Substitutions in a minibinder against a Vibrio cidicii lipoprotein

The target is the ABC-type transport auxiliary lipoprotein component domain-containing protein from Vibrio cidicii.

Target sequence: MIRWLTVLLSVVMFGCSSNTQEHPINYFLLDNTFNTSALESHEKQTLLVVYPVTLSSHLDTPSIIYQKTDTQVVKAQRNQWADSLSNQITKKLVQSLRHSQERYWPIELNALVTQKKNKLQISLTKFNGTFSGDAEIQGEWTLFDTQNRLVINRSFLITVPLQEEGYRALVKALSTGVDLIGDEISTQLTTTKAKSETQTKG

Starting minibinder: MSEEEFYEMLERIKARISRELGTRPVGKILFEDGIIYYFFKDRKTGVFRGLLAVDPEKQLFEGIWKEEKDAERVLRIIEEA

Structure prediction before any mutation:
């Protein structure tokens, strides 16, 4: 009886130790491919204050998200953002805007920004992979002028195909998606004035 | 035209823009008003070159491009489709 109990206890102890070593967590940063050393503010550029990107609460988590259905998400347990997702998107968006247009000089919100400035706000409700093989970003952006008047408000759904399966490809596609937000905003910043002049021809 | 014919035309236009301007398509944005932007970057450098704005309801296409010569090329592609 005692010999059998000793063998059973040993087997249990060995069995328990084998399953806990298999979960490394992968930490990701959004891709930032811009050469920031080449860009400086120009004297003719107007400042644009980019506020911290607002995330829906389910996105405000270390886990990388996949959308399973319209009402269900999967939060990855082994694939996480290495830094605050809002901070990463905000910083990347500022760089994207600096490289995609020259009319404005984008800066992050700073504690001492008290001058009248154009203000850019972005809020996101999706920042995820889909099981159909896309990165998906949904939200809206709003531009206020120096008199705090609303100039533009646009809601959007961005889709970027993954180049392959996996979280590495998802992060790359999400990074491209952030740059598309920047490219859209840059197009509106340069085209809105031109479209207004064209639309008055009647 | 039918919805199927319209999207076939859209794919032909996108393919010609990619081939003739030396660009590649990257993602798209769907707006709340149903407008779609298809973005194109330089195939070699990855720099944003322009977009094709599409209104599926009105079946209209518009090019918005950084260089005037590219915008003119895209206009011809749209007209020939």
């Amino acid at each position: 009886m005692i010999r059998w109990l000793t063998v059973l206890l040993s087997v249990v102890m060995f069995g328990c130790s084998s399953n806990t070593q298999e979960h490394p967590i992968n930490y990701f940063l959004l891709d930032n491919t811009f050469n920031t050393s080449a860009l400086e503010s120009h004297e003719k550029q107007t400042l644009l204050v980019v506020y911290p990107v607002t995330l829906s609460s389910h996105l405000d988590t270390p886990s990388i998200i996949y959308q399973k259905t319209d009402t269900q998400v999967v939060k990855a347990q082994r694939n996480q953002w290495a830094d605050s997702l809002s901070n990463q998107i905000t910083k990347k968006l500022v760089q994207s805007l600096r490289h995609s247009q020259e009319r404005y000089w984008p800066i992050e919100l700073n504690a001492l920004v008290t001058q009248k400035k154009n203000k850019l706000q972005i809020s996101l409700t999706k920042f995820n992979g889909t099981f159909s093989g896309d990165a998906e970003i949904q939200g809206e952006w709003t531009l206020f002028d120096t008199q705090n008047r609303l100039v533009i408000n646009r809601s959007f759904l961005i889709t970027v195909p993954l180049q392959e399966e996996g979280y590495r490809a998802l992060v790359k596609a999400l990074s491209t998606g952030v740059d598309l937000i920047g490219d859209e905003i840059s197009t509106q910043l340069t085209t809105t004035k031109a479209k207004s002049e064209t639309q008055t021809k009647g | 035209m039918s919805e199927e014919e319209f999207y076939e035309m859209l794919e032909r236009i996108k393919a010609r823009i990619s081939r003739e301007l030396g660009t590649r398509p990257v993602g798209k944005i769907l707006f709340e008003d149903g407008i779609i932007y298809y973005f194109f970057k330089d195939r070699k450098t990855g720099v944003f070159r322009g977009l094709l704005a599409v209104d599926p309801e009105k079946q209209l296409f518009e090019g918005i491009w950084k260089e005037e010569k590219d915008a003119e090329r895209v206009l011809r592609i749209i007209e020939e489709a």

Nothing here has been measured: the structures and the effects on binding are all a model's predictions.

1. We begin with Arg76Lys, in the binder's second helix, and the mutant ranks about level with the starting design. Neither side chain keeps up any contact with the target. Exchanging one positive residue for another away from the interface probably changes little that the target can feel. The starting design remains the best design so far.

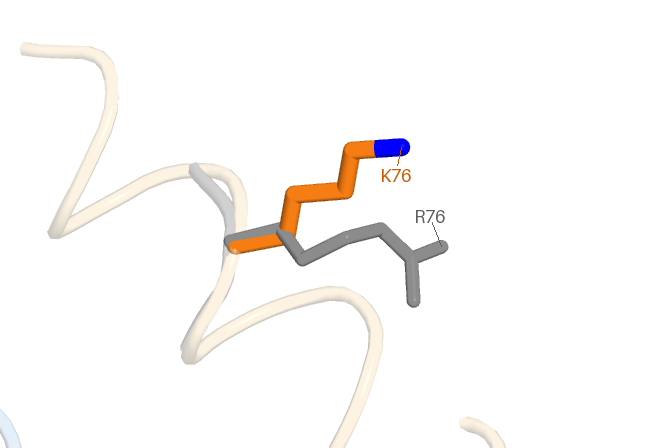
Arg76Lys, with the old binder laid onto the new pose and no target residue near enough to draw; close-ups show the old side chain in gray, the new one in orange and target residues in blue. The close-ups each come from a single predicted structure, whose polar contacts are dashed; the discussion ignores those that don't recur across predictions.

2. Next comes Phe39Ala, in the binder's third strand, which gives a poorer predicted binder. The phenylalanine ring lies against Leu180, Asp183 and Glu184 on a target helix, whereas alanine reaches only Leu180. Elsewhere, binder Ile29 parts from target Phe156, and the hydrogen bonds from binder Glu32 to target Ser155 and from binder Lys66 to the backbone of target Ser100 disappear. The likely trouble is that contact is given up with nothing gained in return. We keep Phe39.

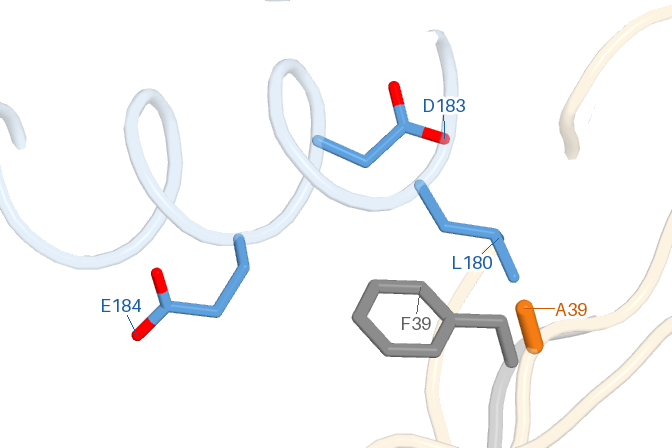
Phe39Ala beside target Leu180, Asp183 and Glu184.

3. This mutant pairs Leu30Met in the second strand with Leu51Tyr in the fourth, and it ranks far lower. Methionine preserves the backbone hydrogen bond to target Leu157, and tyrosine rests on target Thr187 as leucine did. However, binder Phe39 loses touch with target Glu184, and binder Lys66 lets go of target Ser100. These modest changes hardly explain so large a fall, and we cannot tell which substitution is responsible. Neither is kept.

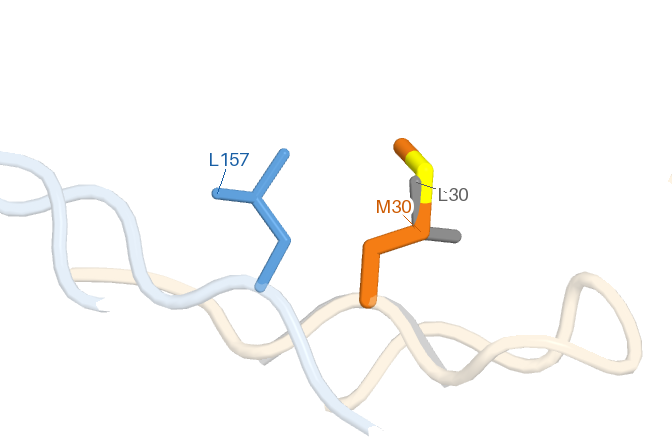
Leu30Met beside target Leu157.

4. With Phe39Ile, the ranking is essentially unchanged. Isoleucine still covers target Leu180 and Asp183, though it misses Glu184, and binder Ile29 again leaves target Phe156. Meanwhile binder Lys41, further along the third strand, forms a salt bridge with target Asp183. That charge pair may offset the lost packing, which suggests that an aromatic ring is dispensable here. We stay with the starting design.

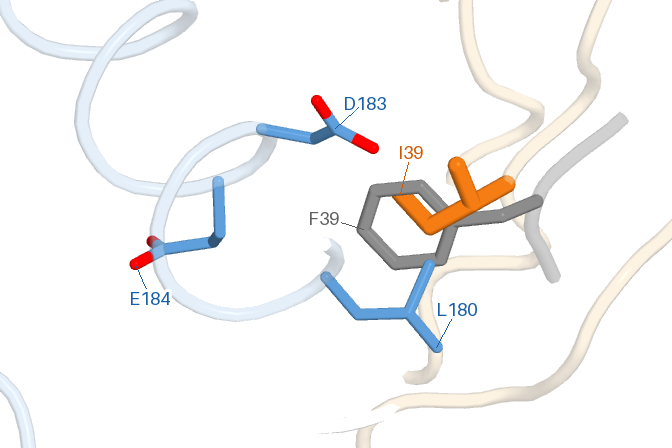
Phe39Ile with target Leu180, Asp183 and Glu184.

5. Phe39Thr, at the same position, ranks lower than the best design so far. Threonine is branched like isoleucine but smaller and polar, and it meets only target Leu180. Binder Val26 picks up target Thr176, but binder Leu51 comes off target Thr187, and the bond from binder Lys66 to target Ser100 is lost. As with alanine, no salt bridge appears, so the losses plausibly outweigh the gain. The substitution is dropped.

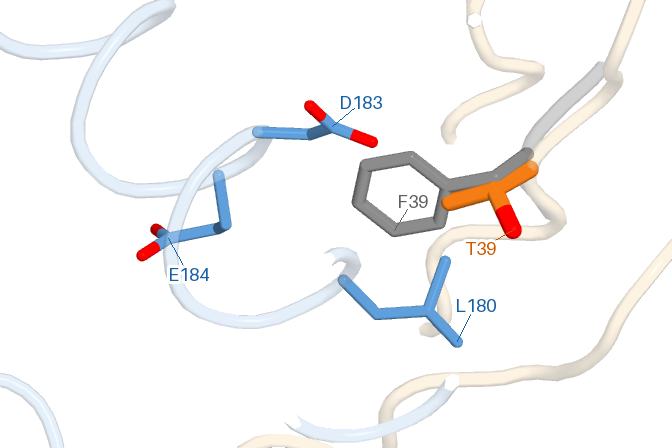
Phe39Thr alongside target Leu180, Asp183 and Glu184.

6. Now take Arg24Lys in the first strand together with Glu62Arg in the fifth: the mutant is neither a better nor a poorer predicted binder. Binder position 24 has no lasting target contact either way. Glu62 had none, but the new arginine lies against target Lys195, bringing like charges close. The binder also loses the contacts of its Tyr37, Leu51 and Lys66 with target Glu184, Thr187 and Ser100, respectively. All this looks unfavorable, so the contacts do not explain the tie. We carry neither substitution forward.

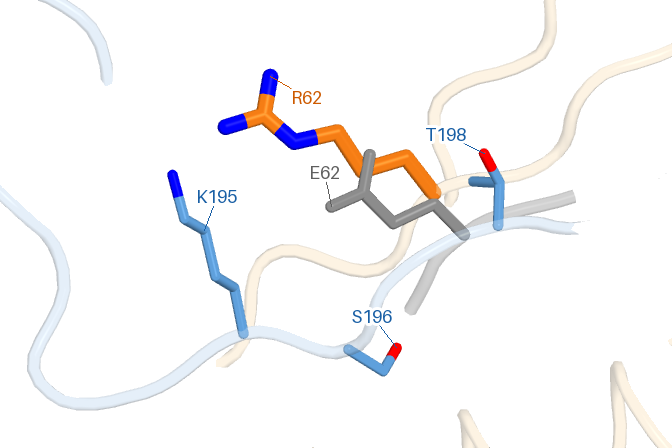
Glu62Arg near target Lys195, Ser196 and Thr198.

7. Leu30Gln, in the second strand, makes a better predicted binder. Both residues form the same backbone hydrogen bond with target Leu157, the kind that joins neighboring strands in a sheet, so the contacts offer no clear cause. One possibility is that a neutral, polar side chain suits a partly exposed spot on the paired strands better than leucine does. This mutant becomes the best design so far.

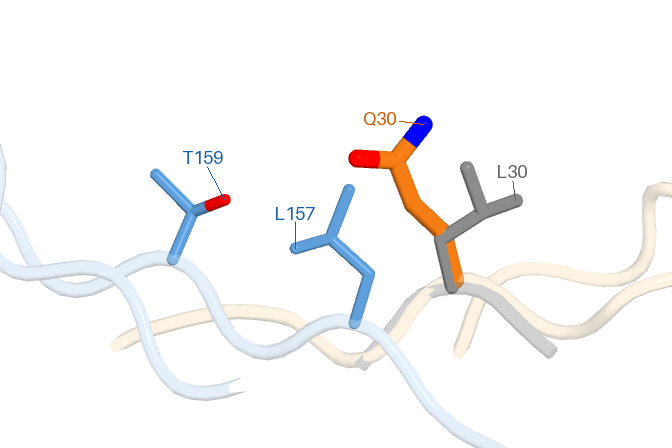
Leu30Gln beside target Leu157 and Thr159.

8. On that background, Gln30Trp is combined with the loop substitution Phe48Arg, and the result ranks far lower. Before the change, binder Gln30 bonds to the backbone of target Leu157 and binder Phe48 leans on target Asp183. Afterward, the binder cannot be placed reliably, so we have no new contacts to read. A bulky tryptophan might disturb the strand pairing, or the loop might need its ring; the pair leaves this open. Gln30 and Phe48 stay.

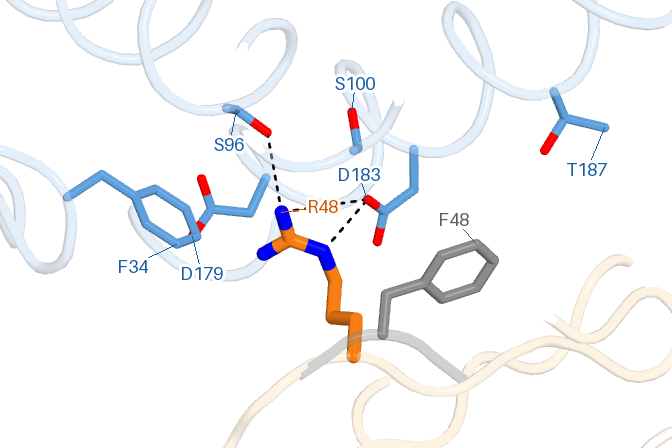
Phe48Arg among target residues including Ser100, Asp179, Asp183 and Thr187.

9. We return to the third strand for Phe39Pro, which ranks higher. Proline touches target Leu180 but gives up the phenylalanine's contacts with Asp183 and Glu184, and the binder shifts its pose. Binder Lys41 forms a salt bridge with target Asp183, while binder Met9 and Leu60 meet Thr200 and Gln199 in the target's C-terminal tail. Binder Ile29 separates from target Phe156. Proline often disrupts strands, since it restricts the backbone and lacks an amide hydrogen. Alanine and threonine also reached only Leu180, so the benefit here probably comes from the wider rearrangement. Pro39 joins Gln30 in the best design so far.

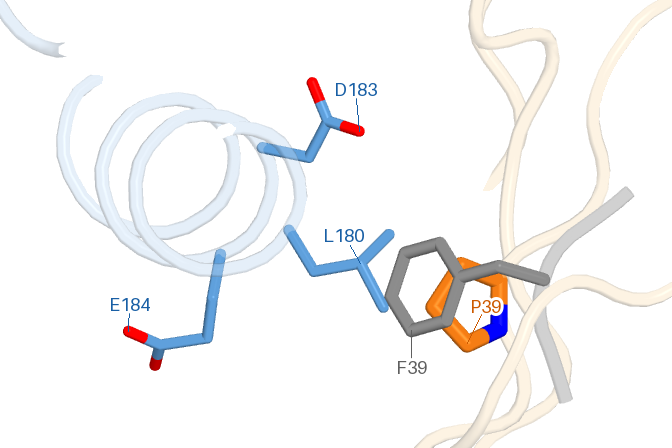
Phe39Pro with target Leu180, Asp183 and Glu184.

10. Val47Arg, in a loop, and Leu60Glu, in the fifth strand, together yield a better predicted binder. Valine had no stable partner on the target, whereas the long arginine donates a hydrogen bond to the backbone of target His99. Glu60 abandons leucine's contact with target Gln199. Other links to the tail go too: binder Met9 leaves Thr200, and binder Phe61 and Gly63 lose backbone hydrogen bonds to target Thr198 and Ser196. The new bond may matter more than holding the tail, but neither substitution is tested alone. Both are carried forward.

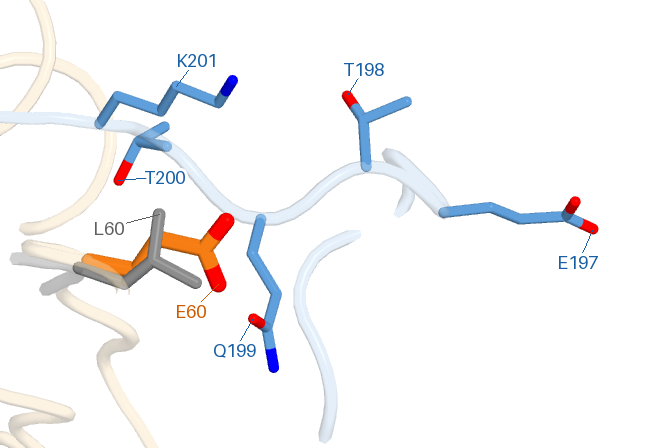
Leu60Glu near the target stretch from Glu197 to Lys201.

11. The next mutant carries Gln59Met and Phe61Ile, both in the fifth strand, and is a far poorer predicted binder. Neither original residue consistently touches the target in the best design so far, yet the mutant has no trustworthy bound pose. Direct contacts therefore cannot account for the result. Perhaps the pair disturbs the binder's own fold, though we cannot assign that to either substitution. Both are set aside.

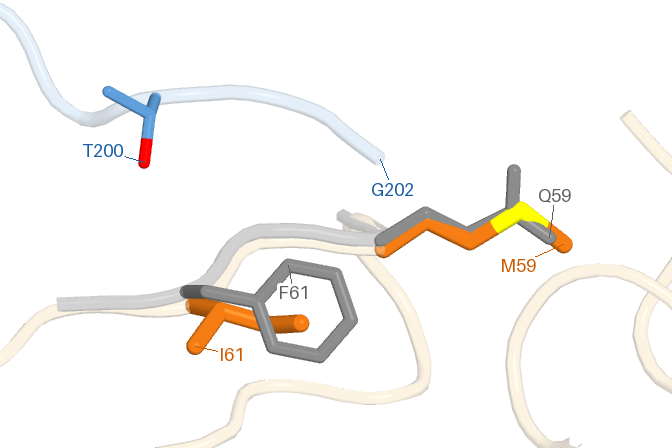
Phe61Ile and Gln59Met, with the mutant laid onto the earlier design's pose, near target Thr200 and Gly202.

12. Ile29Val shortens a second-strand side chain by one carbon, and the mutant ranks far lower. Isoleucine spans Ile158 on the target's strand and Leu180 and Glu184 on its helix. Valine retains only Ile158, and the hydrogen bond from binder Lys66 to target Ser100 also goes. It seems that this position needs enough hydrophobic reach to fill the space between strand and helix, so even a conservative substitution is costly. We keep Ile29.

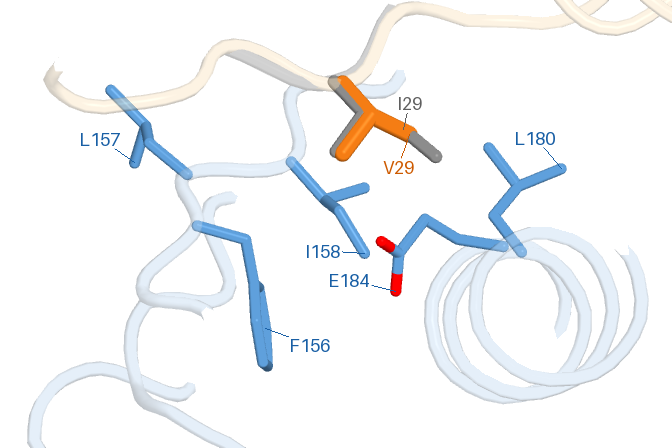
Ile29Val among target Phe156, Leu157, Ile158, Leu180 and Glu184.

13. For Glu32Thr, in the loop after the second strand, the ranking stays about where it was. Glutamate lies against target Ser155 and hydrogen-bonds to it, while threonine only grazes it. That bond apparently contributes little, perhaps because water can satisfy the same polar groups. The best design so far retains Glu32.

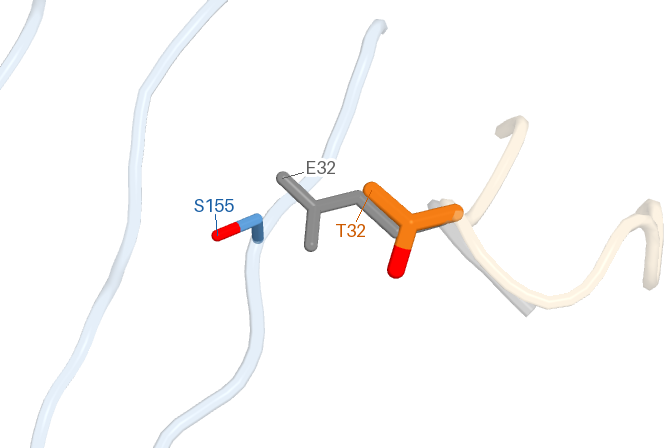
Glu32Thr beside target Ser155.

14. Gln30Lys produces a poorer predicted binder. In the best design so far, glutamine nestles against target Leu157 as well as making the backbone hydrogen bond. Lysine preserves the bond but loses the packing. Leucine and methionine also showed only the backbone bond, so glutamine's fit against Leu157 may be its advantage, although that contact was not evident when it first came in. Gln30 stays.

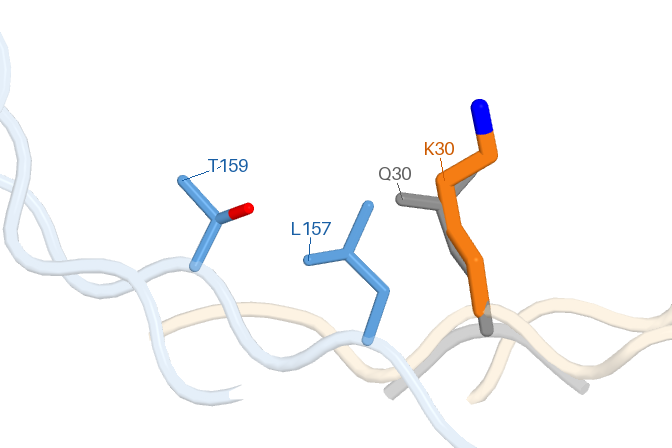
Gln30Lys with target Leu157 and Thr159.

15. Met9Val in the first helix, paired with Gln59Asn in the fifth strand, ranks on a par with the best design so far. Met9 has no persistent target contact, and valine merely brushes target Lys201. Binder position 59 stays unengaged with either amide side chain. The interface is scarcely altered, which fits the tie, and neither substitution is adopted.

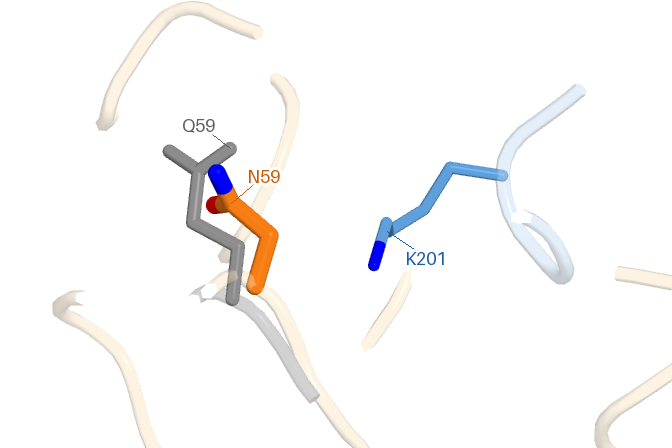
Gln59Asn near target Lys201.

The best design overall is mutant 10, which carries Leu30Gln, Phe39Pro, Val47Arg and Leu60Glu. It ranks far higher than the starting design, and its interface is predicted with confidence.

Final sequence: MSEEEFYEMLERIKARISRELGTRPVGKIQFEDGIIYYPFKDRKTGRFRGLLAVDPEKQEFEGIWKEEKDAERVLRIIEEA

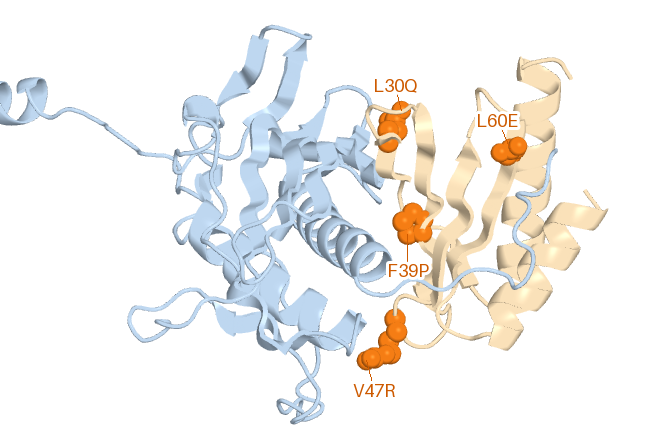
The whole final complex, with the target in pale blue, the binder in pale orange and the side chains that differ from the start as orange spheres.

So what does this target want? The predictions favor a binder strand paired with the target's own, with backbone hydrogen bonds from binder Lys28 and Gln30 to target Thr159 and Leu157. Neutral, polar glutamine does best among the residues tried at position 30. Position 29 calls for a hydrophobic side chain with isoleucine's reach, bridging target Ile158 and the helix at Leu180 and Glu184. Binder Phe31 adds a ring against target Arg154, Phe156 and Glu184, and binder Tyr37 hydrogen-bonds to target Gln188, though neither position is varied here.

Along the target helix, the favored arrangement puts binder Pro39 on Leu180, the positive Lys41 and aromatic Phe48 at Asp183, and Leu51 on Thr187. The long, basic binder residues Arg47 and Lys66 reach the target backbone at His99 and Ser100, with Arg47 tested only alongside Glu60. A grip on the target's tail appears unnecessary.

The predictions argue against valine at binder position 29, lysine at 30, and alanine or threonine at 39. They also strongly disfavor Leu30Met with Leu51Tyr, Gln30Trp with Phe48Arg, and Gln59Met with Phe61Ile, a pair that shows how residues outside the interface can still matter to predicted binding.